Target, an HPr-rel-A system PqqD family protein from Pseudomonadota: MRYRAAAPDTLLRRELDMLVAVFHRSSGITHLLASPAPEILETLAAGPLDRDELLARLGEAFELGDGGADALAARLDELVVAGLVEAEPIGAA

Starting binder, a 122-residue nanobody: EVQLVESGGGLVQPGRSLTLSCAASGFTLDIYFMGWYRQAPGKQRELVAAINGGWIFYADSVKGRFTISRDNAKNSIYLQMNSLRPEDTALYYCALALSRSIISVQGAGLYWGQGTQVTVSS

Folding the sequences together gives this model.
């Protein structure tokens, strides 16, 4: 499964203390994001990644504890449900 | 089944205080985002305050007057509303996001309580 951030021109970002506000133009919804959701979006902005690649990239910038892969998968699911990330099956047409 | 029950609303004079409570049941409490929203007649529902594991948000219109808190032992959140103004009159809703990192300002995809009415009038 590969993950892709929503197109950058569809997102408007604002920092609010310890949260990030993201306006998604396509849906008209404003989301308040707590870490690590903003960092996941930022990492995916450079291009689509699978979960293992994304975990490796985040681990380089942040020291992740045990269970980091499960925590990342849960955050990715939340971002997909919100429409801020798209999940693409590997090998899909 | 998730159930959210608000209480503590009422009719009060401007400048007075109220405390709203929201008790959750049918759901084991975790570090998920919860929030208080309000909807005045003829207006869109708006996020008033939100809380998760250690992060708190307040709308500009209530900063310094309202305080959100959570008591995990009671599976509840609270909204302390001080210095109430007529423009605070609204139906107040407790909401739960099944997400610890994302909550929608417009309230999309949330579980909702029934609402408790707050009326601030002379």
């Amino acid at each position: 499964m590969r993950y892709r951030a929503a197109a950058p021109d569809t997102l408007l970002r604002r920092e609010l203390d310890m949260l990030v506000a993201v306006f998604h133009r396509s849906s008209g919804i404003t989301h308040l994001l707590a870490s690590p959701a903003p960092e996941i979006l930022e990492t995916l902005a450079a291009g689509p990644l699978d979960r293992d690649e994304l975990l490796a990239r985040l681990g380089e910038a942040f020291e992740l504890g045990d269970g980091g892969a499960d925590a990342l998968a849960a955050r990715l699911d939340e971002l997909v449900v919100a429409g801020l990330v798209e999940a693409e099956p590997i090998g899909a047409a | 089944e998730v159930q959210l029950v608000e209480s503590g609303g009422g009719l009060v004079q401007p400048g007075r205080s109220l405390t709203l409570s929201c008790a959750a049941s049918g759901f084991t409490l975790d570090i998920y985002f919860m929030g208080w929203y309000r909807q005045a007649p003829g207006k869109q529902r708006e996020l008033v305050a939100a809380i998760n594991g250690g992060w708190i948000f307040y709308a500009d219109s209530v900063k310094g007057r309202f305080t959100i808190s959570r008591d995990n032992a009671k599976n509840s959140i609270y909204l302390q509303m001080n210095s109430l103004r007529p423009e605070d009159t609204a139906l107040y809703y407790c909401a739960l996001a099944l997400s610890r990192s994302i909550i929608s300002v417009q309230g999309a995809g949330l579980y909702w309580g029934q609402g408790t009415q707050v009326t601030v009038s002379s």

The site centres on the target's strand residues G28 to A34, flanked by a loop carrying L16, D17, M18 and L19 and by the helical residues A37, R75, E78, L79 and A82. Numbering is sequential along each chain and follows no antibody scheme. Every structure and outcome here is a computed view of the interface, and none is a laboratory measurement. The starting binder, which has no reliable predicted pose, serves as the current lead until a variant beats it.

Round 1 makes the substitution I31→N in CDR1; without a pose, the isoleucine has no contacts to assign. The binder bearing I31→N is predicted to outperform the current lead by a wide margin and takes its place. The asparagine makes no steady contact with the target, so the contacts do not explain the gain.

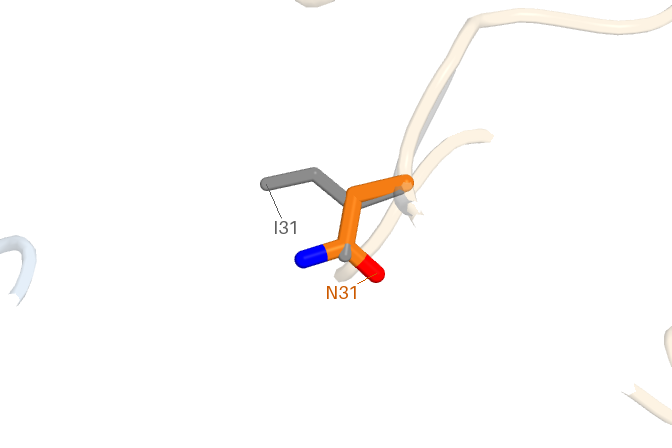
I31→N, with the old side chain gray and the new one orange; target residues, blue in close-ups, are too distant to be drawn here. Here and below, any dashes link polar atoms that lie close in one sampled model; the text follows the consensus of the predictions, so the two can differ.

Round 2 combines W55→G + S101→D. In CDR2, W55 rests against target M18, L19 and A34. In CDR3, S101 pairs backbone to backbone with target A34 and hydrogen-bonds to target E78. Predicted affinity improves on the current lead, and both substitutions are kept. G55 only grazes target M18 and L19. D101 retains the backbone pairing and forms a salt bridge with target R75, though it sits near the like charge of E78. Binder F33 gains contact with target L19, while binder R100 loses a backbone hydrogen bond to target E78. Either less bulk beside the loop or the salt bridge could help; this round cannot separate them.

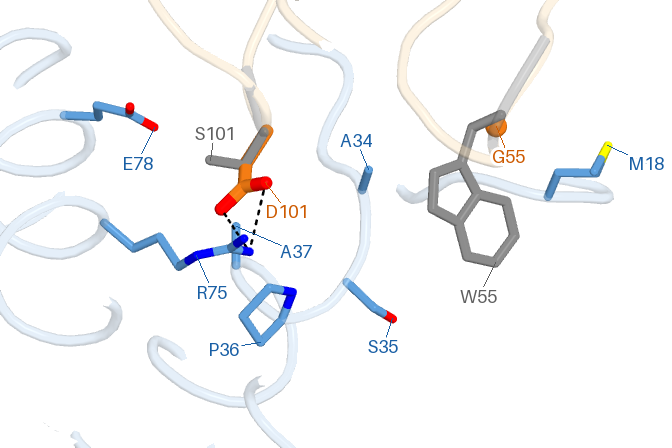
W55→G + S101→D, shown with target residues including M18, A34, R75 and E78.

Round 3 changes CDR3 with L98→I + D101→K + A108→V. Beforehand, L98 brushes target E78, D101 bridges to target R75, and A108 lies against target I29. The combination seems favorable to modelled binding and becomes the current lead. I98 and V108 keep their predecessors' partners. K101 holds the pairing with target A34, lies along A34, S35, P36 and R75, and hydrogen-bonds to the S35 backbone. Removing a negative charge near target E78 may contribute, but no one substitution can be credited.

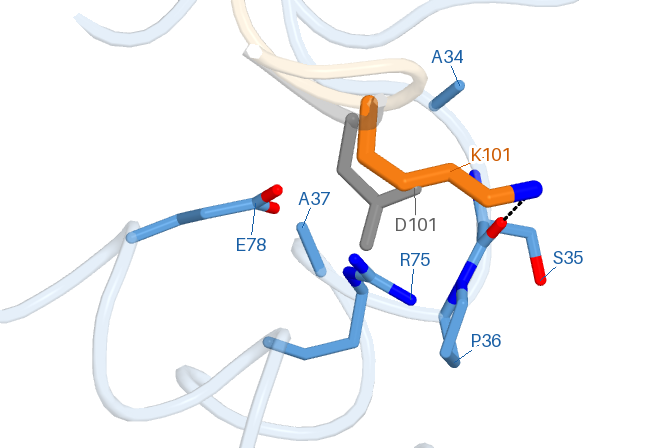
D101→K beside target A34, S35, P36, R75 and E78.

Round 4 tries G55→W, where the glycine lightly touches target M18 and L19. All told, the variant is predicted to bind far more weakly, and G55 stays. No dependable pose emerges. The indole probably crowds the target loop, which suggests that removing it mattered in round 2.

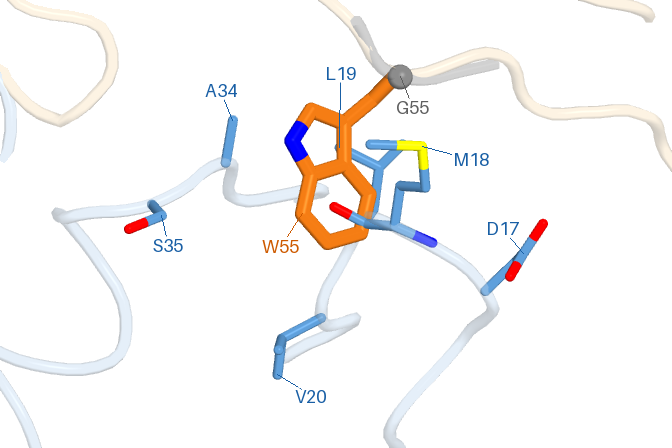
G55→W laid onto the earlier design's pose, near target D17 to V20, A34 and S35.

Round 5 introduces S99→R in CDR3, replacing a serine that packs against target E78 and hydrogen-bonds to it. With this substitution, the binder ends up with much worse predicted binding, and S99 is retained. The variant cannot be placed reliably. Arginine might seem a natural partner for glutamate, but it is probably too long for a spot where serine already reaches.

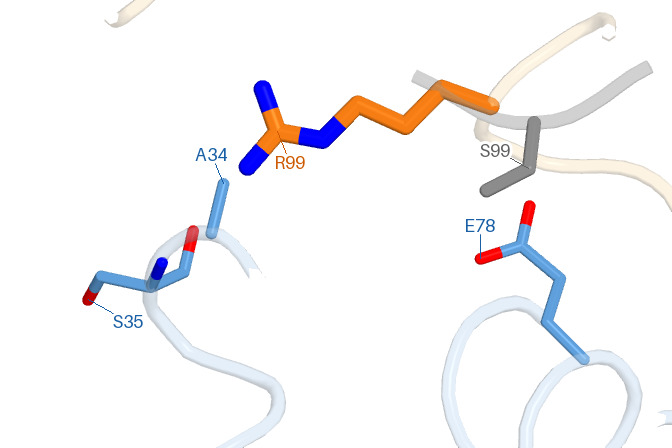
S99→R superposed on the earlier design's pose, with target A34, S35 and E78.

Round 6 pairs F33→W + G54→L. F33 in CDR1 contacts target L19, and G54 in CDR2 skims target M18. The binder bearing both is predicted to underperform the current lead and is set aside. W33 still meets L19, while L54 finds no steady partner. The added bulk brings no new contact, though either substitution could be responsible for the decline.

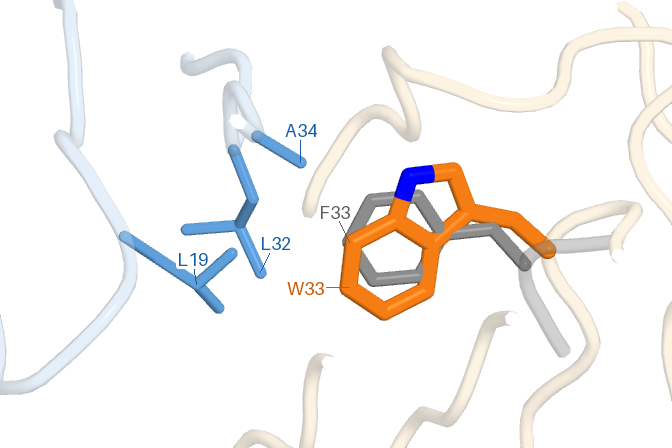
F33→W with target L19, L32 and A34.

Round 7 applies N52→E + F57→W + V108→Y. In CDR2, N52 just reaches target A34 and F57 covers target L16 and L32; V108 sits on target I29. Computed affinity declines steeply from the current lead, so none is kept. E52 presses on A34, W57 exchanges L16 for L19, and Y108 stays on I29. Binder F33 gains target L32 and A34, but binder S99 trades target E78 for a backbone hydrogen bond to R75, and binder K101 loses its bond to target S35. The larger side chains may together push the binder out of position.

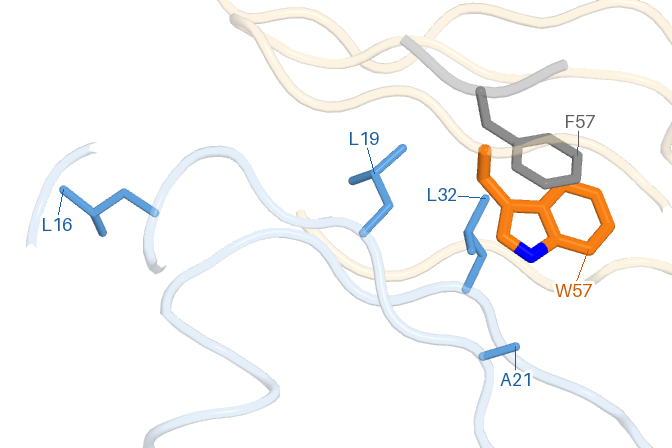
F57→W among target L16, L19, A21 and L32.

Round 8 places I103→P in CDR3, where the isoleucine both packs against target L32 and pairs with its backbone. The substitution appears strongly unfavorable to predicted binding and is dropped. No trustworthy pose remains. Proline lacks an amide hydrogen and restricts the backbone, so it likely disrupts the pairing of CDR3 with the target strand.

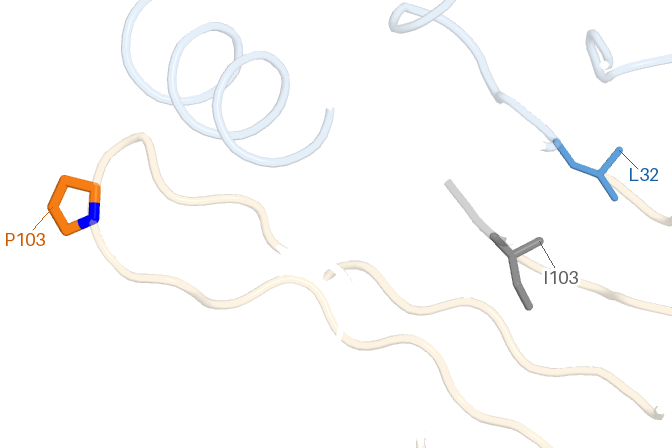
I103→P laid onto the earlier design's pose, next to target L32.

Round 9 tests S99→L, again replacing the serine bonded to target E78. Overall, this variant is expected to bind much more weakly, and the current lead stands. L99 leaves E78 and makes a backbone hydrogen bond to target R75. Binder R100 picks up a salt bridge with E78 and binder F33 reaches target A34, but binder K101 loses its bond to target S35 and its contact with P36, and binder V105 comes off target L32. Exchanging the hydroxyl for a bulkier nonpolar group seems to rearrange CDR3, at a cost the salt bridge does not repay.

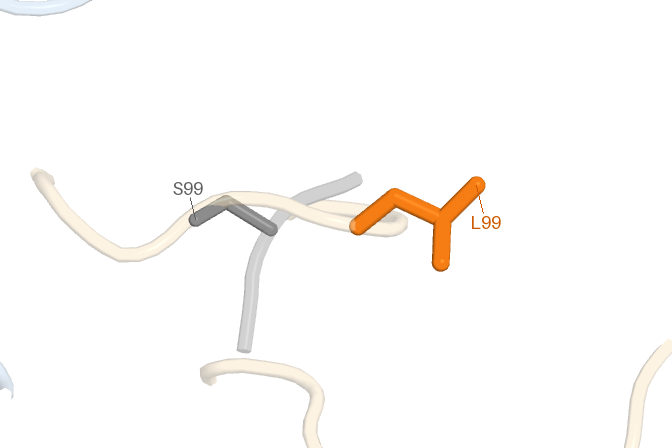
S99→L with the old binder laid onto the new pose and no target residue near enough to draw.

Round 10 makes F57→L at the ring that covers target L16 and L32. Here the binder comes out with worse modelled binding, so F57 remains. L57 touches the same leucines, which suggests that a broad aromatic face covers this hydrophobic patch better than a smaller, branched side chain.

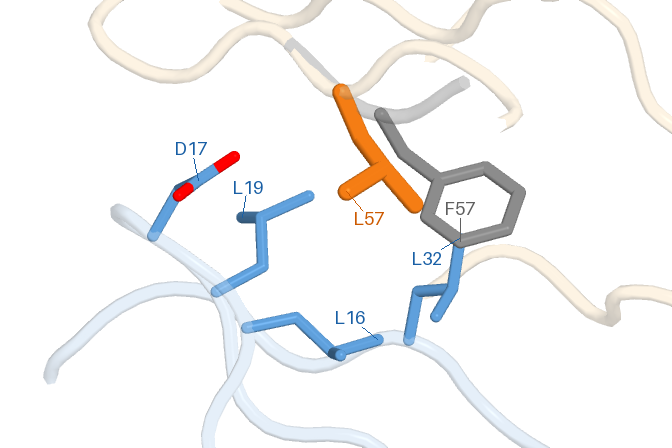
F57→L with target L16, D17, L19 and L32.

Round 11 combines S99→E + K101→M + V108→S. The outgoing residues contact, respectively, target E78, target A34 to P36 plus R75, and target I29. The binder bearing this set is predicted to fall far short of the current lead and is discarded. E99 touches E78 without a hydrogen bond, and S108 scarcely reaches I29. M101 keeps the backbone pairing and spreads over target P36, A37, R75, E78 and L79. Adjacent glutamates and thinner hydrophobic cover are plausible costs, though neither is isolated.

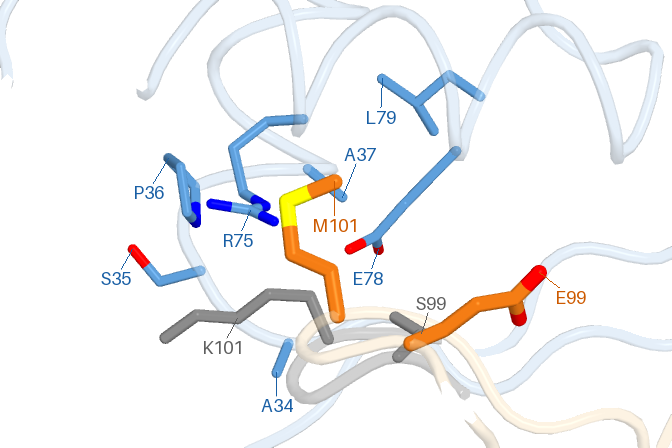
S99→E + K101→M near target A34 to A37, R75, E78 and L79.

Round 12 tries F57→Y, replacing the phenylalanine over target L16 and L32. Predicted affinity shows no real departure from the current lead, which keeps F57. Tyrosine meets the same residues, consistent with the six-membered ring doing the work and the hydroxyl being tolerated.

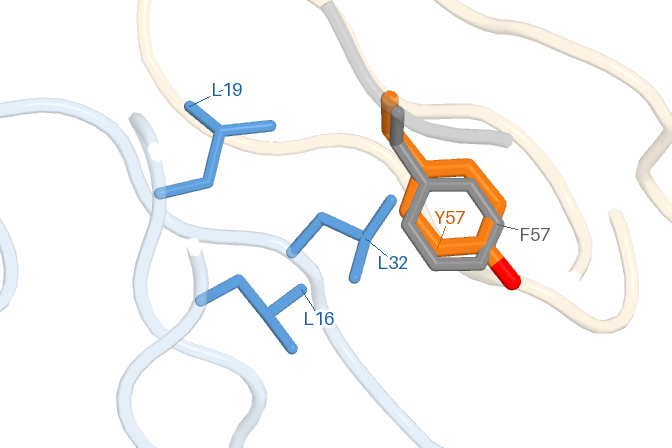
F57→Y with target L16, L19 and L32.

Round 13 applies G54→R + F57→M + V105→A. G54 grazes target M18, F57 covers target L16 and L32, and V105 in CDR3 pairs with the target T30 backbone while touching T30 and L32. The set seems highly unfavorable to computed binding and is not carried forward. R54 leans on M18 and M57 keeps both leucines, but A105 holds only T30. Binder I102 also loses target H31, and binder V108 loses target I29. Looser packing along the strand and the missing aromatic ring may both contribute.

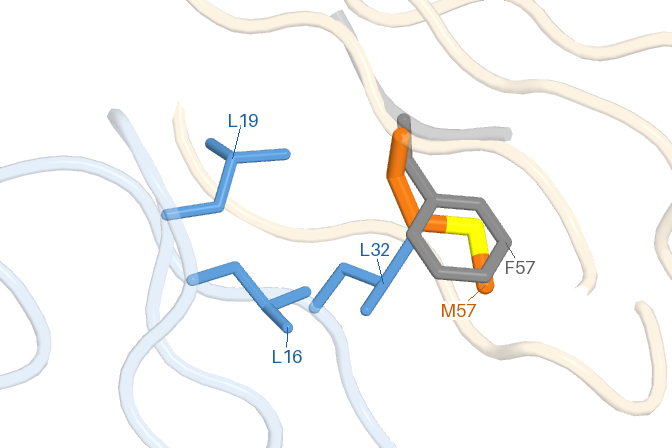
F57→M beside target L16, L19 and L32.

Round 14 makes K101→S, removing the lysine that runs along target A34, S35, P36 and R75. All told, the variant is predicted to bind more strongly and becomes the current lead. Serine, also the starting residue here, keeps the A34 pairing and hydrogen-bonds to target E78 through both backbone and side chain. Binder F33 gains target A34, and binder R100 settles against target R75. A short hydroxyl side chain probably suits E78 while sparing R75 an extra positive neighbour.

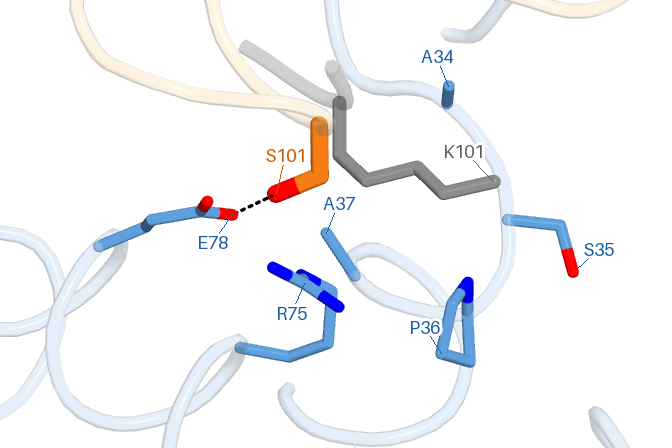
K101→S with target A34 to A37, R75 and E78.

Round 15 introduces I102→Q in CDR3, where the isoleucine nestles among target H31, L33, E78, L79 and A82. With glutamine, the binder ends up with far worse predicted binding, and I102 stays. Q102 hydrogen-bonds to H31 but packs only against A82. A polar amide is apparently a poor replacement for a branched hydrocarbon in this largely hydrophobic pocket.

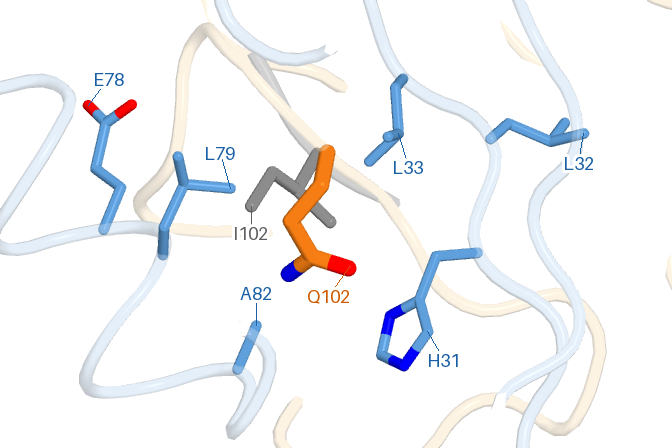
I102→Q among target H31, L32, L33, E78, L79 and A82.

Round 16 pairs S99→R + S101→R, replacing both serines that hydrogen-bond to target E78. The binder bearing the pair is predicted to underperform the current lead severely and is set aside. It has no reliable pose. S99→R alone has a similar effect in round 5, so little can be concluded about R101.

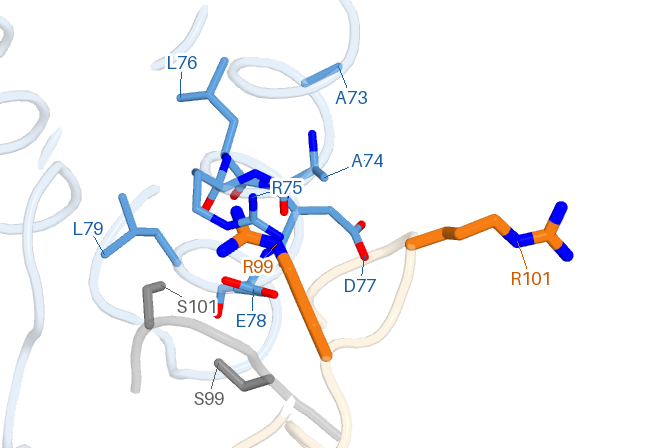
S99→R + S101→R laid onto the earlier design's pose, alongside target A73 to L79.

Round 17 tests S101→G, where the serine bonds to target A34 and E78. Modelled affinity declines from the current lead, and S101 is retained. Glycine preserves both backbone bonds but has no hydroxyl to offer E78. Binder R100 also slips off target R75, and binder I102 off target A82. The serine's value therefore seems to go beyond small size, to its hydrogen bond and perhaps a less flexible backbone.

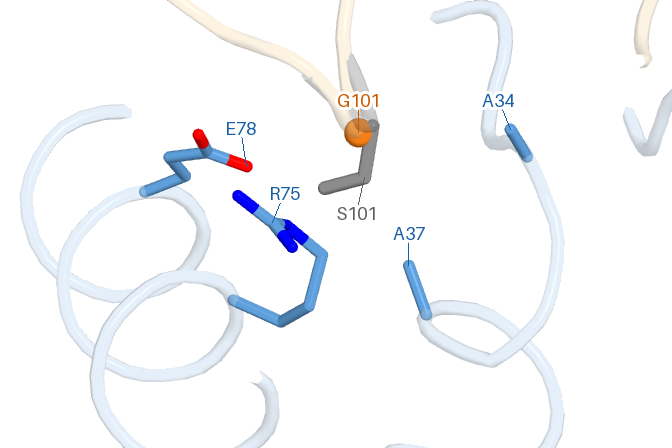
S101→G with target A34, A37, R75 and E78.

Round 18 makes N52→Y at an asparagine in only marginal contact with target A34. The substitution appears unfavorable to predicted binding and is dropped. Y52 packs against target L19 and A34, but binder S101 loses its backbone hydrogen bond to target E78. The ring may win its contacts by nudging CDR3 out of place.

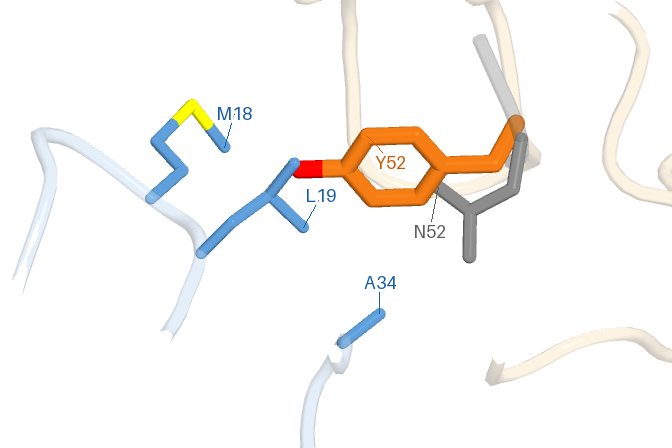
N52→Y near target M18, L19 and A34.

Round 19 tries S99→K at the serine that touches and hydrogen-bonds to target E78. On balance, the variant is expected to bind more weakly, and S99 stays. K99 lies against E78 with neither a hydrogen bond nor a salt bridge, and binder I102 loses target E78, L79 and A82. The longer side chain likely lifts CDR3 away from the helix.

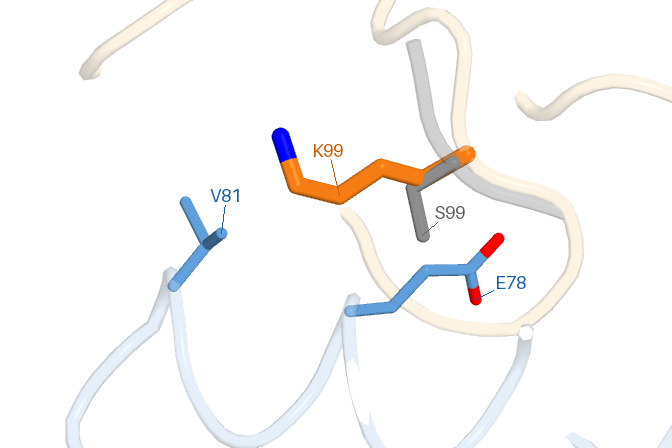
S99→K beside target E78 and V81.

The best design of the series comes from round 14. It differs from the start by I31→N + W55→G + L98→I + A108→V, ranks far above it, and has a confidently predicted interface.

Its sequence: EVQLVESGGGLVQPGRSLTLSCAASGFTLDNYFMGWYRQAPGKQRELVAAINGGGIFYADSVKGRFTISRDNAKNSIYLQMNSLRPEDTALYYCALAISRSIISVQGVGLYWGQGTQVTVSS

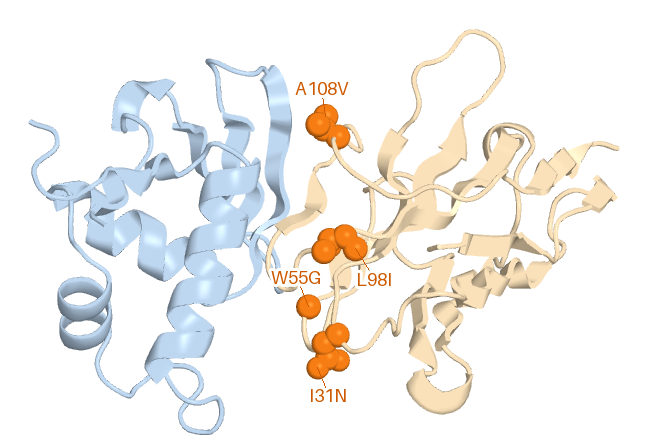
The whole final complex, with the target pale blue, the binder pale orange and the side chains that differ from the start as orange spheres.

The predictions favor a binder whose CDR3 lies along the target strand, with binder residues 101, 103 and 105 pairing backbone to backbone with target A34, L32 and T30. Within that stretch, binder position 102 wants a hydrophobic side chain such as isoleucine for the pocket between strand and helix. Positions 99 and 101 do best with serines that hydrogen-bond to target E78. Binder Q106 and V108 extend the interface over target G28 to T30, although neither is tested alone.

Outside CDR3, the predictions favor phenylalanine or tyrosine at binder position 57, over target L16 and L32, and glycine rather than tryptophan at 55, beside the target loop. Asparagine is preferred to isoleucine at 31, for reasons the contacts do not reveal. Binder F33 rests on target L19 and A34. In the framework, L47 touches target L32 and K63 forms a salt bridge with target D17, both untested by substitution.

The changes to avoid in the binder are proline at 103, a polar replacement such as glutamine at 102, glycine at 101, large rings at 52 or 55, and longer side chains at 99, even those whose charge complements the target. Extra contacts from bulky residues repeatedly fail to improve predicted binding when CDR3 loses part of its hold on the strand and helix.